Interviewer: The target is fatty acid binding protein 6 from Acanthomorphata.

Target sequence: MAFTGKYELESQENYEEFLEAIGLLKAKTDHKVVTEVVQDGNNFTWTQTIPNWTWSNSFTVGQECELATMTGAKFTAPVTMEGDKISIQFPQYHFTAEILEDKLVMNCITPGEKGVTLKRVSKRI

Starting minibinder: NRHDENFRNVRELMRRMDADDAYSAFSFFLNFMRFYLNARGRRVVREFKRRLRRMADASKEELLRYYDRVSERLSRLLRAQ

Computed backbone of the complex, before any changes:
């Protein structure tokens, strides 16, 4: 199932709780979020855009990749795919992404029993 | 090294943001750094976060000055562990 496309956020769960958990205090919460994915085999370019801000990473499934957080801090992590689900371990949370019923479904999961899961569902546009 | 590069990159991003966004970027970066520090370093980060919470109305210049002190201290802690 190809990830290539543009997606607009249509619903999410636990956004404010997740922001608090990862320290993005005072973040704006009422804005349009567009995700553009370009997939060529195992190679991905993943770009998130909100008003006045664009965040982009290029990575290859199956490899250790250099990735940037939203604030520009860089780290290295393996990018894996199990079935049709991409997985990346960010320092503060585990990221997954998959296509379900033609929508981009993303989860960001903070660690521990008190972990917070941000779920985002974005419709193809 | 990677951490010194990150200190510079985060600072540059904060410089281009408004004060509220810079505050958020600073707070996020403190949480990010916790994952690279030992128990002593994480206690120091808690103290930095406590002071940062009292700086919600600070100017961007004040935030950047505090960030520079914090990043210098974190750099020393990373080298020591």
């Amino acid at each position: 199932m190809a990830f290539t496309g543009k997606y607009e956020l249509e619903s999410q769960e636990n956004y404010e709780e997740f922001l608090e958990a990862i320290g993005l205090l005072k973040a704006k919460t009422d804005h349009k979020v567009v995700t553009e994915v370009v997939q060529d085999g195992n190679n991905f370019t993943w770009t998130q855009t909100i008003p006045n801000w664009t965040w982009s990473n290029s990575f290859t499934v199956g490899q250790e990749c250099e990735l940037a957080t939203m604030t520009g801090a860089k780290f290295t992590a393996p990018v894996t795919m199990e079935g049709d689900k991409i997985s990346i371990q960010f320092p503060q949370y585990h990221f997954t992404a998959e296509i379900l019923e033609d929508k981009l479904v993303m989860n960001c999961i903070t660690p521990g029993e008190k972990g917070v899961t941000l779920k985002r569902v974005s419709k193809r546009i | 090294n990677r951490h010194d590069e990150n200190f510079r990159n985060v600072r540059e991003l904060m410089r281009r943001m408004d004060a509220d966004d810079a505050y958020s970027a600073f707070s996020f970066f403190l949480n990010f750094m916790r994952f690279y520090l030992n128990a002593r370093g994480r206690r120091v980060v808690r103290e930095f976060k406590r002071r940062l919470r009292r700086m919600a109305d600070a100017s961007k210049e004040e935030l950047l000055r505090y960030y520079d002190r914090v990043s210098e201290r974190l750099s020393r802690l990373l080298r020591a562990q």

Designer: Every structure and binding outcome here is computed, and none is measured.

Interviewer: The first step is V10A/A56G in the binder. Is predicted binding diminished?

Designer: Yes, greatly. In helix 1, V10 rests against target A73, whereas the smaller alanine only grazes target T71. Loop position 56 keeps its backbone hydrogen bond to target K26, but packing against target T71, K74 and F75 is lost elsewhere. The starting design remains the parent, the best so far.

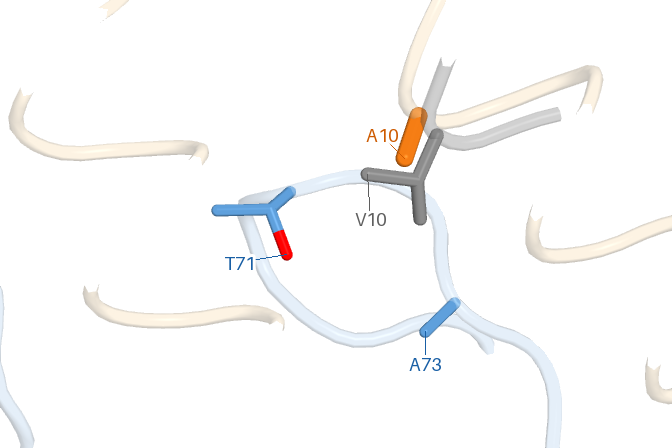
V10A near target T71 and A73, with the old side chain gray, the new one orange and target residues blue. These views use one predicted model apiece and draw its polar contacts as dashes; only those that persist from model to model count as bonds in the text.

Interviewer: Can the N31Y variant out-bind the parent?

Designer: No, it is predicted to fall short. N31, in helix 2, hydrogen-bonds to the backbone of target I22. Tyrosine lies against target I22 and Q92 without that bond, and binder F28 loses its backbone bond to target G23. The ring probably fits this helix end less well than the short amide.

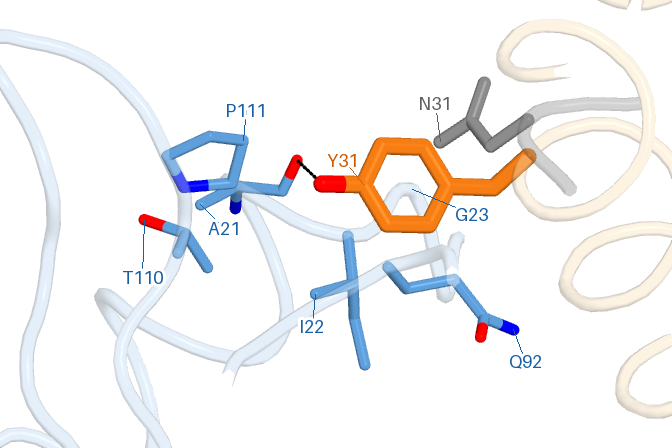
N31Y beside target A21, I22, G23 and Q92.

Interviewer: Does V10A alone render the binder less effective?

Designer: Yes, less effective in the prediction, though the drop is smaller than with A56G alongside. Position 10 again lets go of target A73, and binder A25 leaves target T71. Valine's branched side chain seems to fill space that alanine cannot.

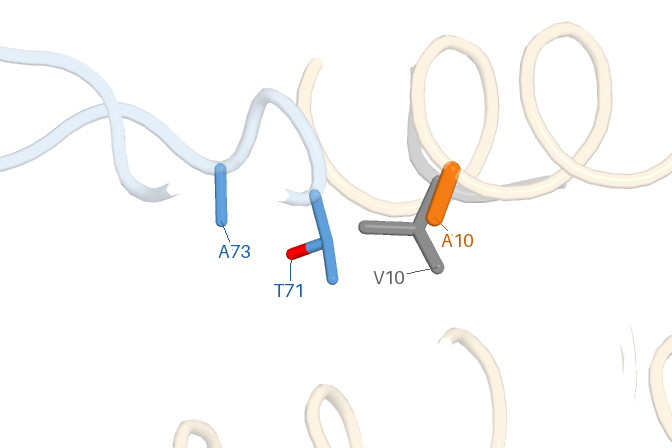
V10A with target T71 and A73.

Interviewer: Is binding diminished in the N6W/F28N variant?

Designer: Yes, predicted binding falls sharply. In the parent, N6 hydrogen-bonds to the backbone of target K74, and F28 nestles among target I22, L24, T69, T71 and Q92. The variant cannot be placed reliably, so its contacts are unknown. Removing that ring could be costly, but either substitution may be responsible.

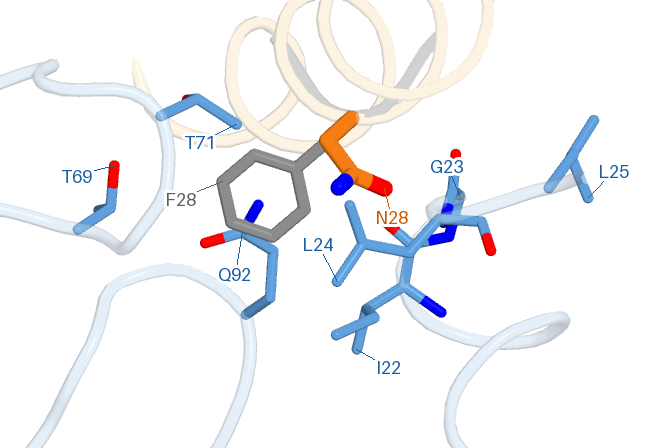
F28N overlaid on the parent's pose, among target I22, L24, T69, T71 and Q92.

Interviewer: Can S24W/F32D out-bind the parent?

Designer: No, the prediction is roughly a tie, so the parent stays. S24 touches target L24 and bonds to the L25 backbone, while tryptophan reaches target K28, I50, W53 and M70. At 32, aspartate gives up packing with target F75 and P91 and hydrogen-bonds to target T69 and T71. The binder also shifts, and gains may offset losses.

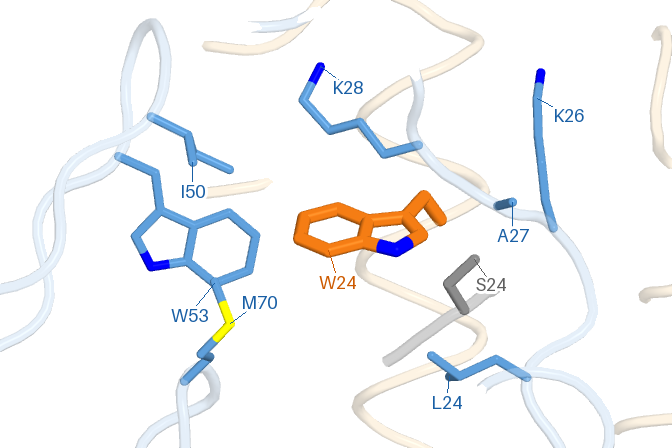
S24W with target L24, K28, I50, W53 and M70.

Interviewer: Does N9R make the binder less effective?

Designer: No, it is predicted to be more effective, and becomes the parent. N9, in helix 1, hardly reaches target G72 and K74, whereas the longer arginine lies against both. That packing apparently outweighs the nearby positive charge of K74 and the loss of binder R2's salt bridge to target E66.

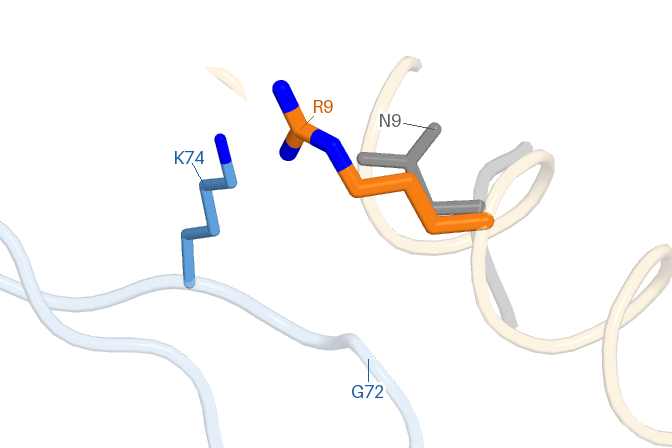
N9R beside target G72 and K74.

Interviewer: Is binding diminished when this parent takes N31H?

Designer: Yes, modelled binding is diminished. Histidine bonds to the backbone of target A21 instead of I22, and binder S24 trades its bonds to target K26 and A27 for one to L25. The ring may disturb how helix 2 sits along that loop.

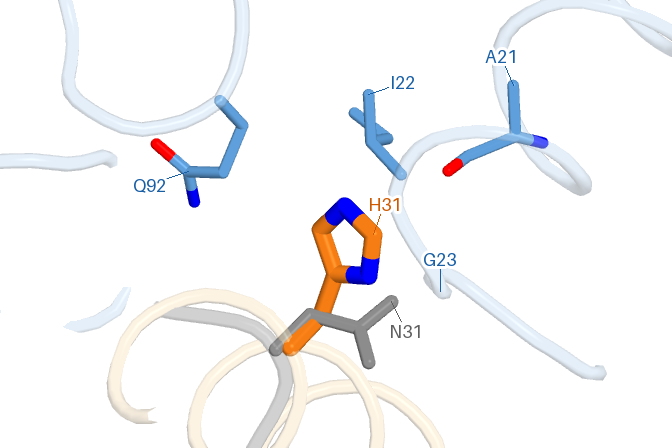
N31H near target A21, I22, G23 and Q92.

Interviewer: Can D20N/S27R out-bind the parent?

Designer: No, it falls far short in the prediction. In helix 2, D20 forms a salt bridge with target K26, and S27 bonds to the backbone of target G23. One substitution removes a charge and the other adds a bulky cation. Either could hurt, but there is no dependable pose to inspect.

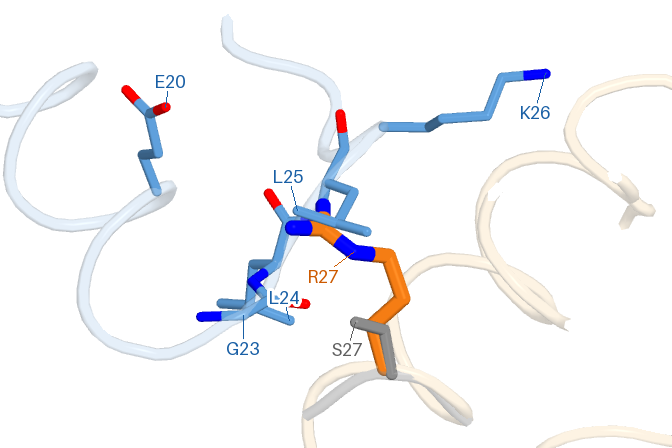
S27R overlaid on the parent's pose, with target G23, L25 and K26.

Interviewer: Does R9Y/R53K render the binder less effective?

Designer: Yes, it is computed to be less effective. Tyrosine keeps contact with target K74 but loses G72, although binder R2 regains its salt bridge. Position 53, in helix 3, has no consistent target contact either way, which points to position 9 without isolating it.

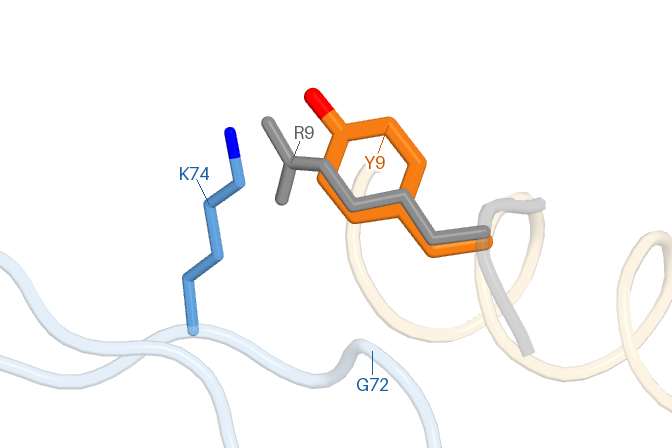
R9Y beside target G72 and K74.

Interviewer: Is binding diminished in the D18Y/R53Q variant?

Designer: Yes, the predicted loss is large, and no reliable pose emerges. Binder loop residue D18 forms a salt bridge with target K28, which tyrosine cannot do. That is a plausible cause, though the effect of R53Q cannot be separated from it.

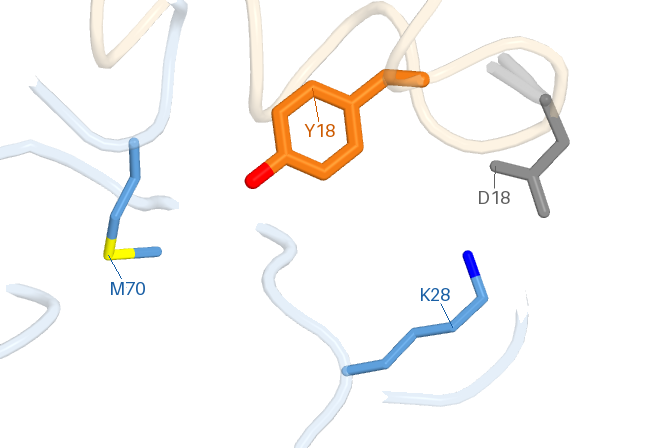
D18Y overlaid on the parent's pose, near target K28 and M70.

Interviewer: Can R9N/N31T out-bind the parent?

Designer: No, its predicted binding falls short. Asparagine at 9 gives up the packing against target G72 and K74, while threonine touches target Q92 and loses the I22 bond. Since this undoes a favorable substitution, threonine's own share is unclear.

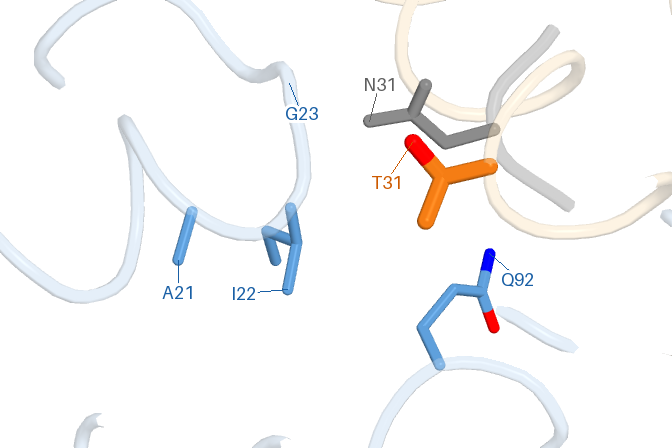
N31T with target I22 and Q92.

Interviewer: Does R9Q/N31Q leave the binder less effective?

Designer: Yes, far less effective, as modelled. Q9 merely brushes target T71, G72 and K74. Q31 still touches target I22, but its amide, one carbon farther out, no longer bonds to the backbone. Both losses may contribute.

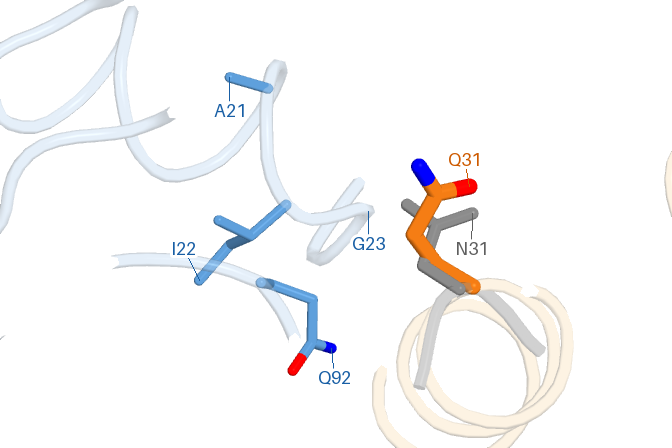
N31Q beside target A21, I22, G23 and Q92.

Interviewer: Is binding diminished with N31H/F35H?

Designer: Yes, it is predicted to weaken. H31 again bonds to target A21 in place of I22. Farther along helix 2, H35 keeps phenylalanine's contacts with target P91 and Q92 and adds a bond to the P91 backbone, which does not rescue the pair.

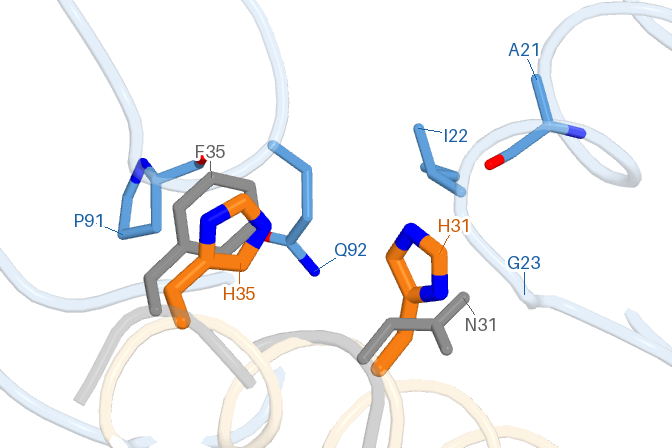
N31H/F35H with target A21, I22, P91 and Q92.

Interviewer: Can M17H/F29N out-bind the parent?

Designer: Yes, the prediction says it can, and both substitutions carry forward. Loop residue M17 has no lasting target contact, but histidine settles against target W53, as does binder D21. In helix 2, N29 only skims target T71 and A73, where phenylalanine packed against A73. Engaging the tryptophan ring may explain the gain, but neither substitution appears alone.

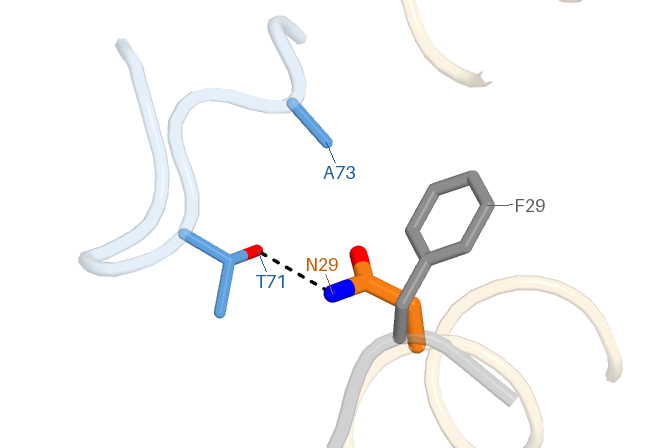
F29N near target T71 and A73.

Interviewer: Does N29H/F32Y render the binder less effective?

Designer: No, more effective by prediction, and this is the new parent. H29 touches the target as lightly as asparagine does. Y32 keeps the ring against target T69, A73 and P91 but loses F75. These contacts do not explain the improvement.

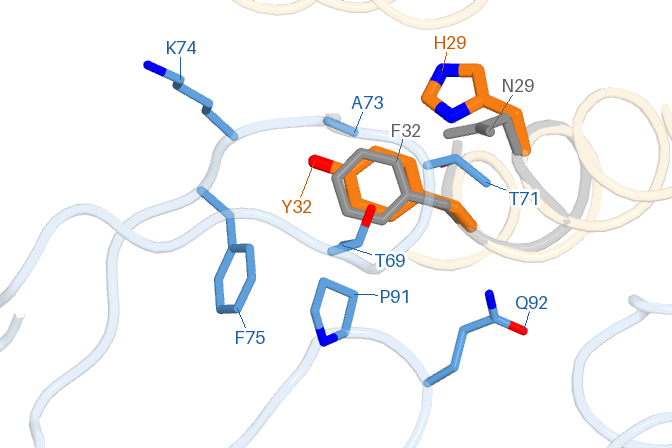
N29H/F32Y with target T69, T71, A73, F75 and P91.

Interviewer: Is binding diminished in the N6W/S24I variant?

Designer: Yes, computed binding drops steeply. N6 bonds to the target backbone at K74, and S24 does so at K26 and A27. Larger, hydrophobic side chains probably suit these polar contacts poorly, but the variant's placement is uncertain. Tryptophan at 24 is tolerated alongside F32D, so bulk there is not a sufficient explanation.

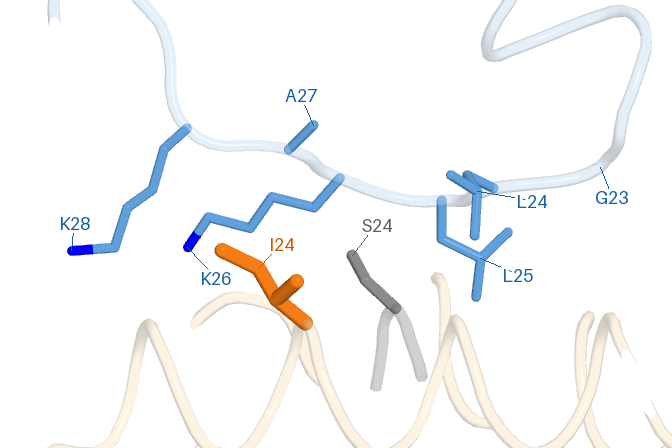
S24I overlaid on the parent's pose, near target L24, K26 and A27.

Interviewer: Can V10F out-bind the parent?

Designer: No, it is predicted to fall far short. In this parent V10 only grazes target T71. Phenylalanine packs against target T71 and A73, but binder R9 loses target G72. Since alanine also does poorly, the site seems to need an intermediate size.

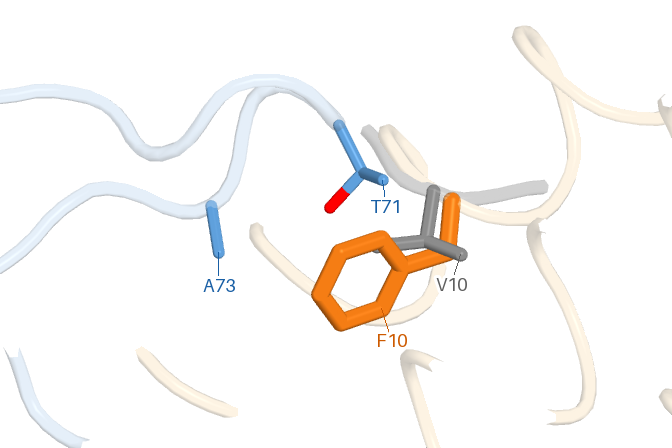
V10F beside target T71 and A73.

Interviewer: Does N31Q/Y32E make the binder less effective?

Designer: No, about equally effective in the prediction, and the parent stays. Q31 loses the backbone bond but lies against target I22, G23 and Q92. E32 keeps target T69 and P91 and exchanges A73 for Q92. So neither the bond at 31 nor the ring at 32 seems indispensable in every combination.

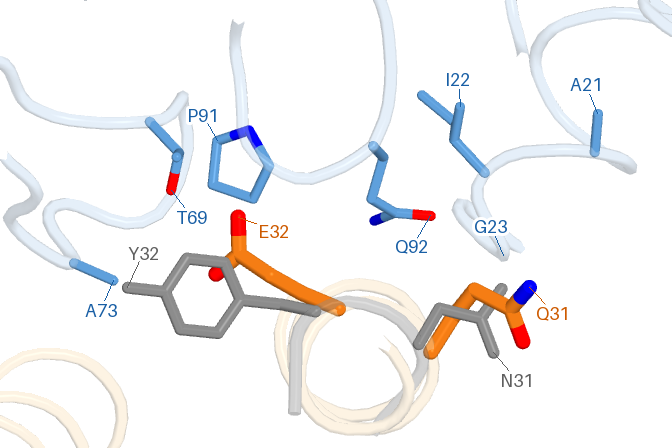
N31Q/Y32E among target I22, G23, T69, A73, P91 and Q92.

Interviewer: Is binding diminished in the R9K variant?

Designer: Yes, predicted binding is greatly diminished. Arginine lies against target G72 and K74, while the lysine variant has no trustworthy pose. Both are positive, so arginine's advantage probably comes from its reach or its flat guanidinium group.

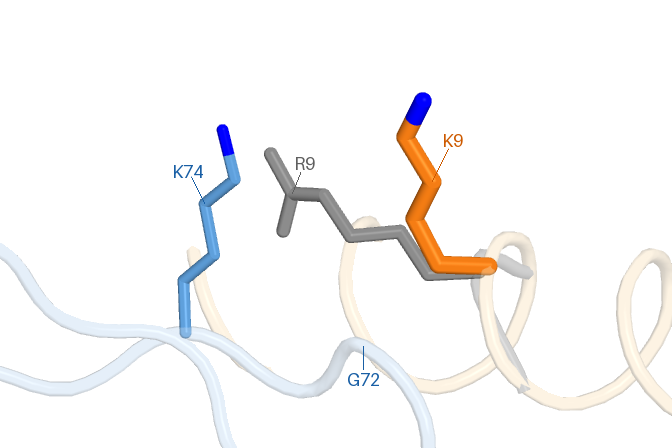
R9K overlaid on the parent's pose, with target G72 and K74.

Interviewer: Which design ranks best overall?

Designer: The one carrying N9R/M17H/F29H/F32Y relative to the start. Its predicted binding is far better than the starting design's, and its interface is modelled with confidence.

Final sequence: NRHDENFRRVRELMRRHDADDAYSAFSFHLNYMRFYLNARGRRVVREFKRRLRRMADASKEELLRYYDRVSERLSRLLRAQ

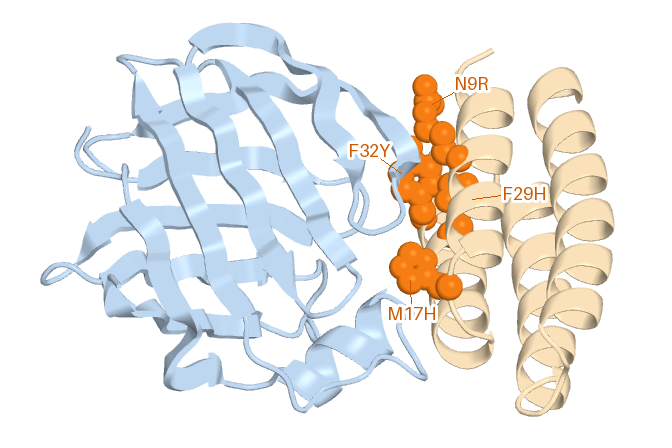
The final complex, with the target pale blue, the binder pale orange and side chains that differ from the start as orange spheres.

Interviewer: What does this target want from a binder?

Designer: The predictions favor aromatic packing along helix 2. Binder F28 sits among target I22, L24, T69, T71 and Q92, while binder Y32, F35 and Y36 gather around target P91, although 32 also accepts acidic residues in certain pairs. Small polar side chains at binder N6, S24, S27 and N31 bond to the target backbone. Binder D18, D20 and D21 supply negative charge opposite target K26 and K28.

In helix 1, they favor arginine at 9 and valine at 10, with L13 against target W53. Histidine at binder 17 also meets W53, though its support, like that for H29 and Y32, comes only from a paired substitution.

They argue against lysine at 9, alanine or phenylalanine at 10, and tyrosine or histidine at 31. Pairs that include N6W, strip the ring from 28 or remove the acid at 18 or 20 also fare badly, though individual blame there is uncertain.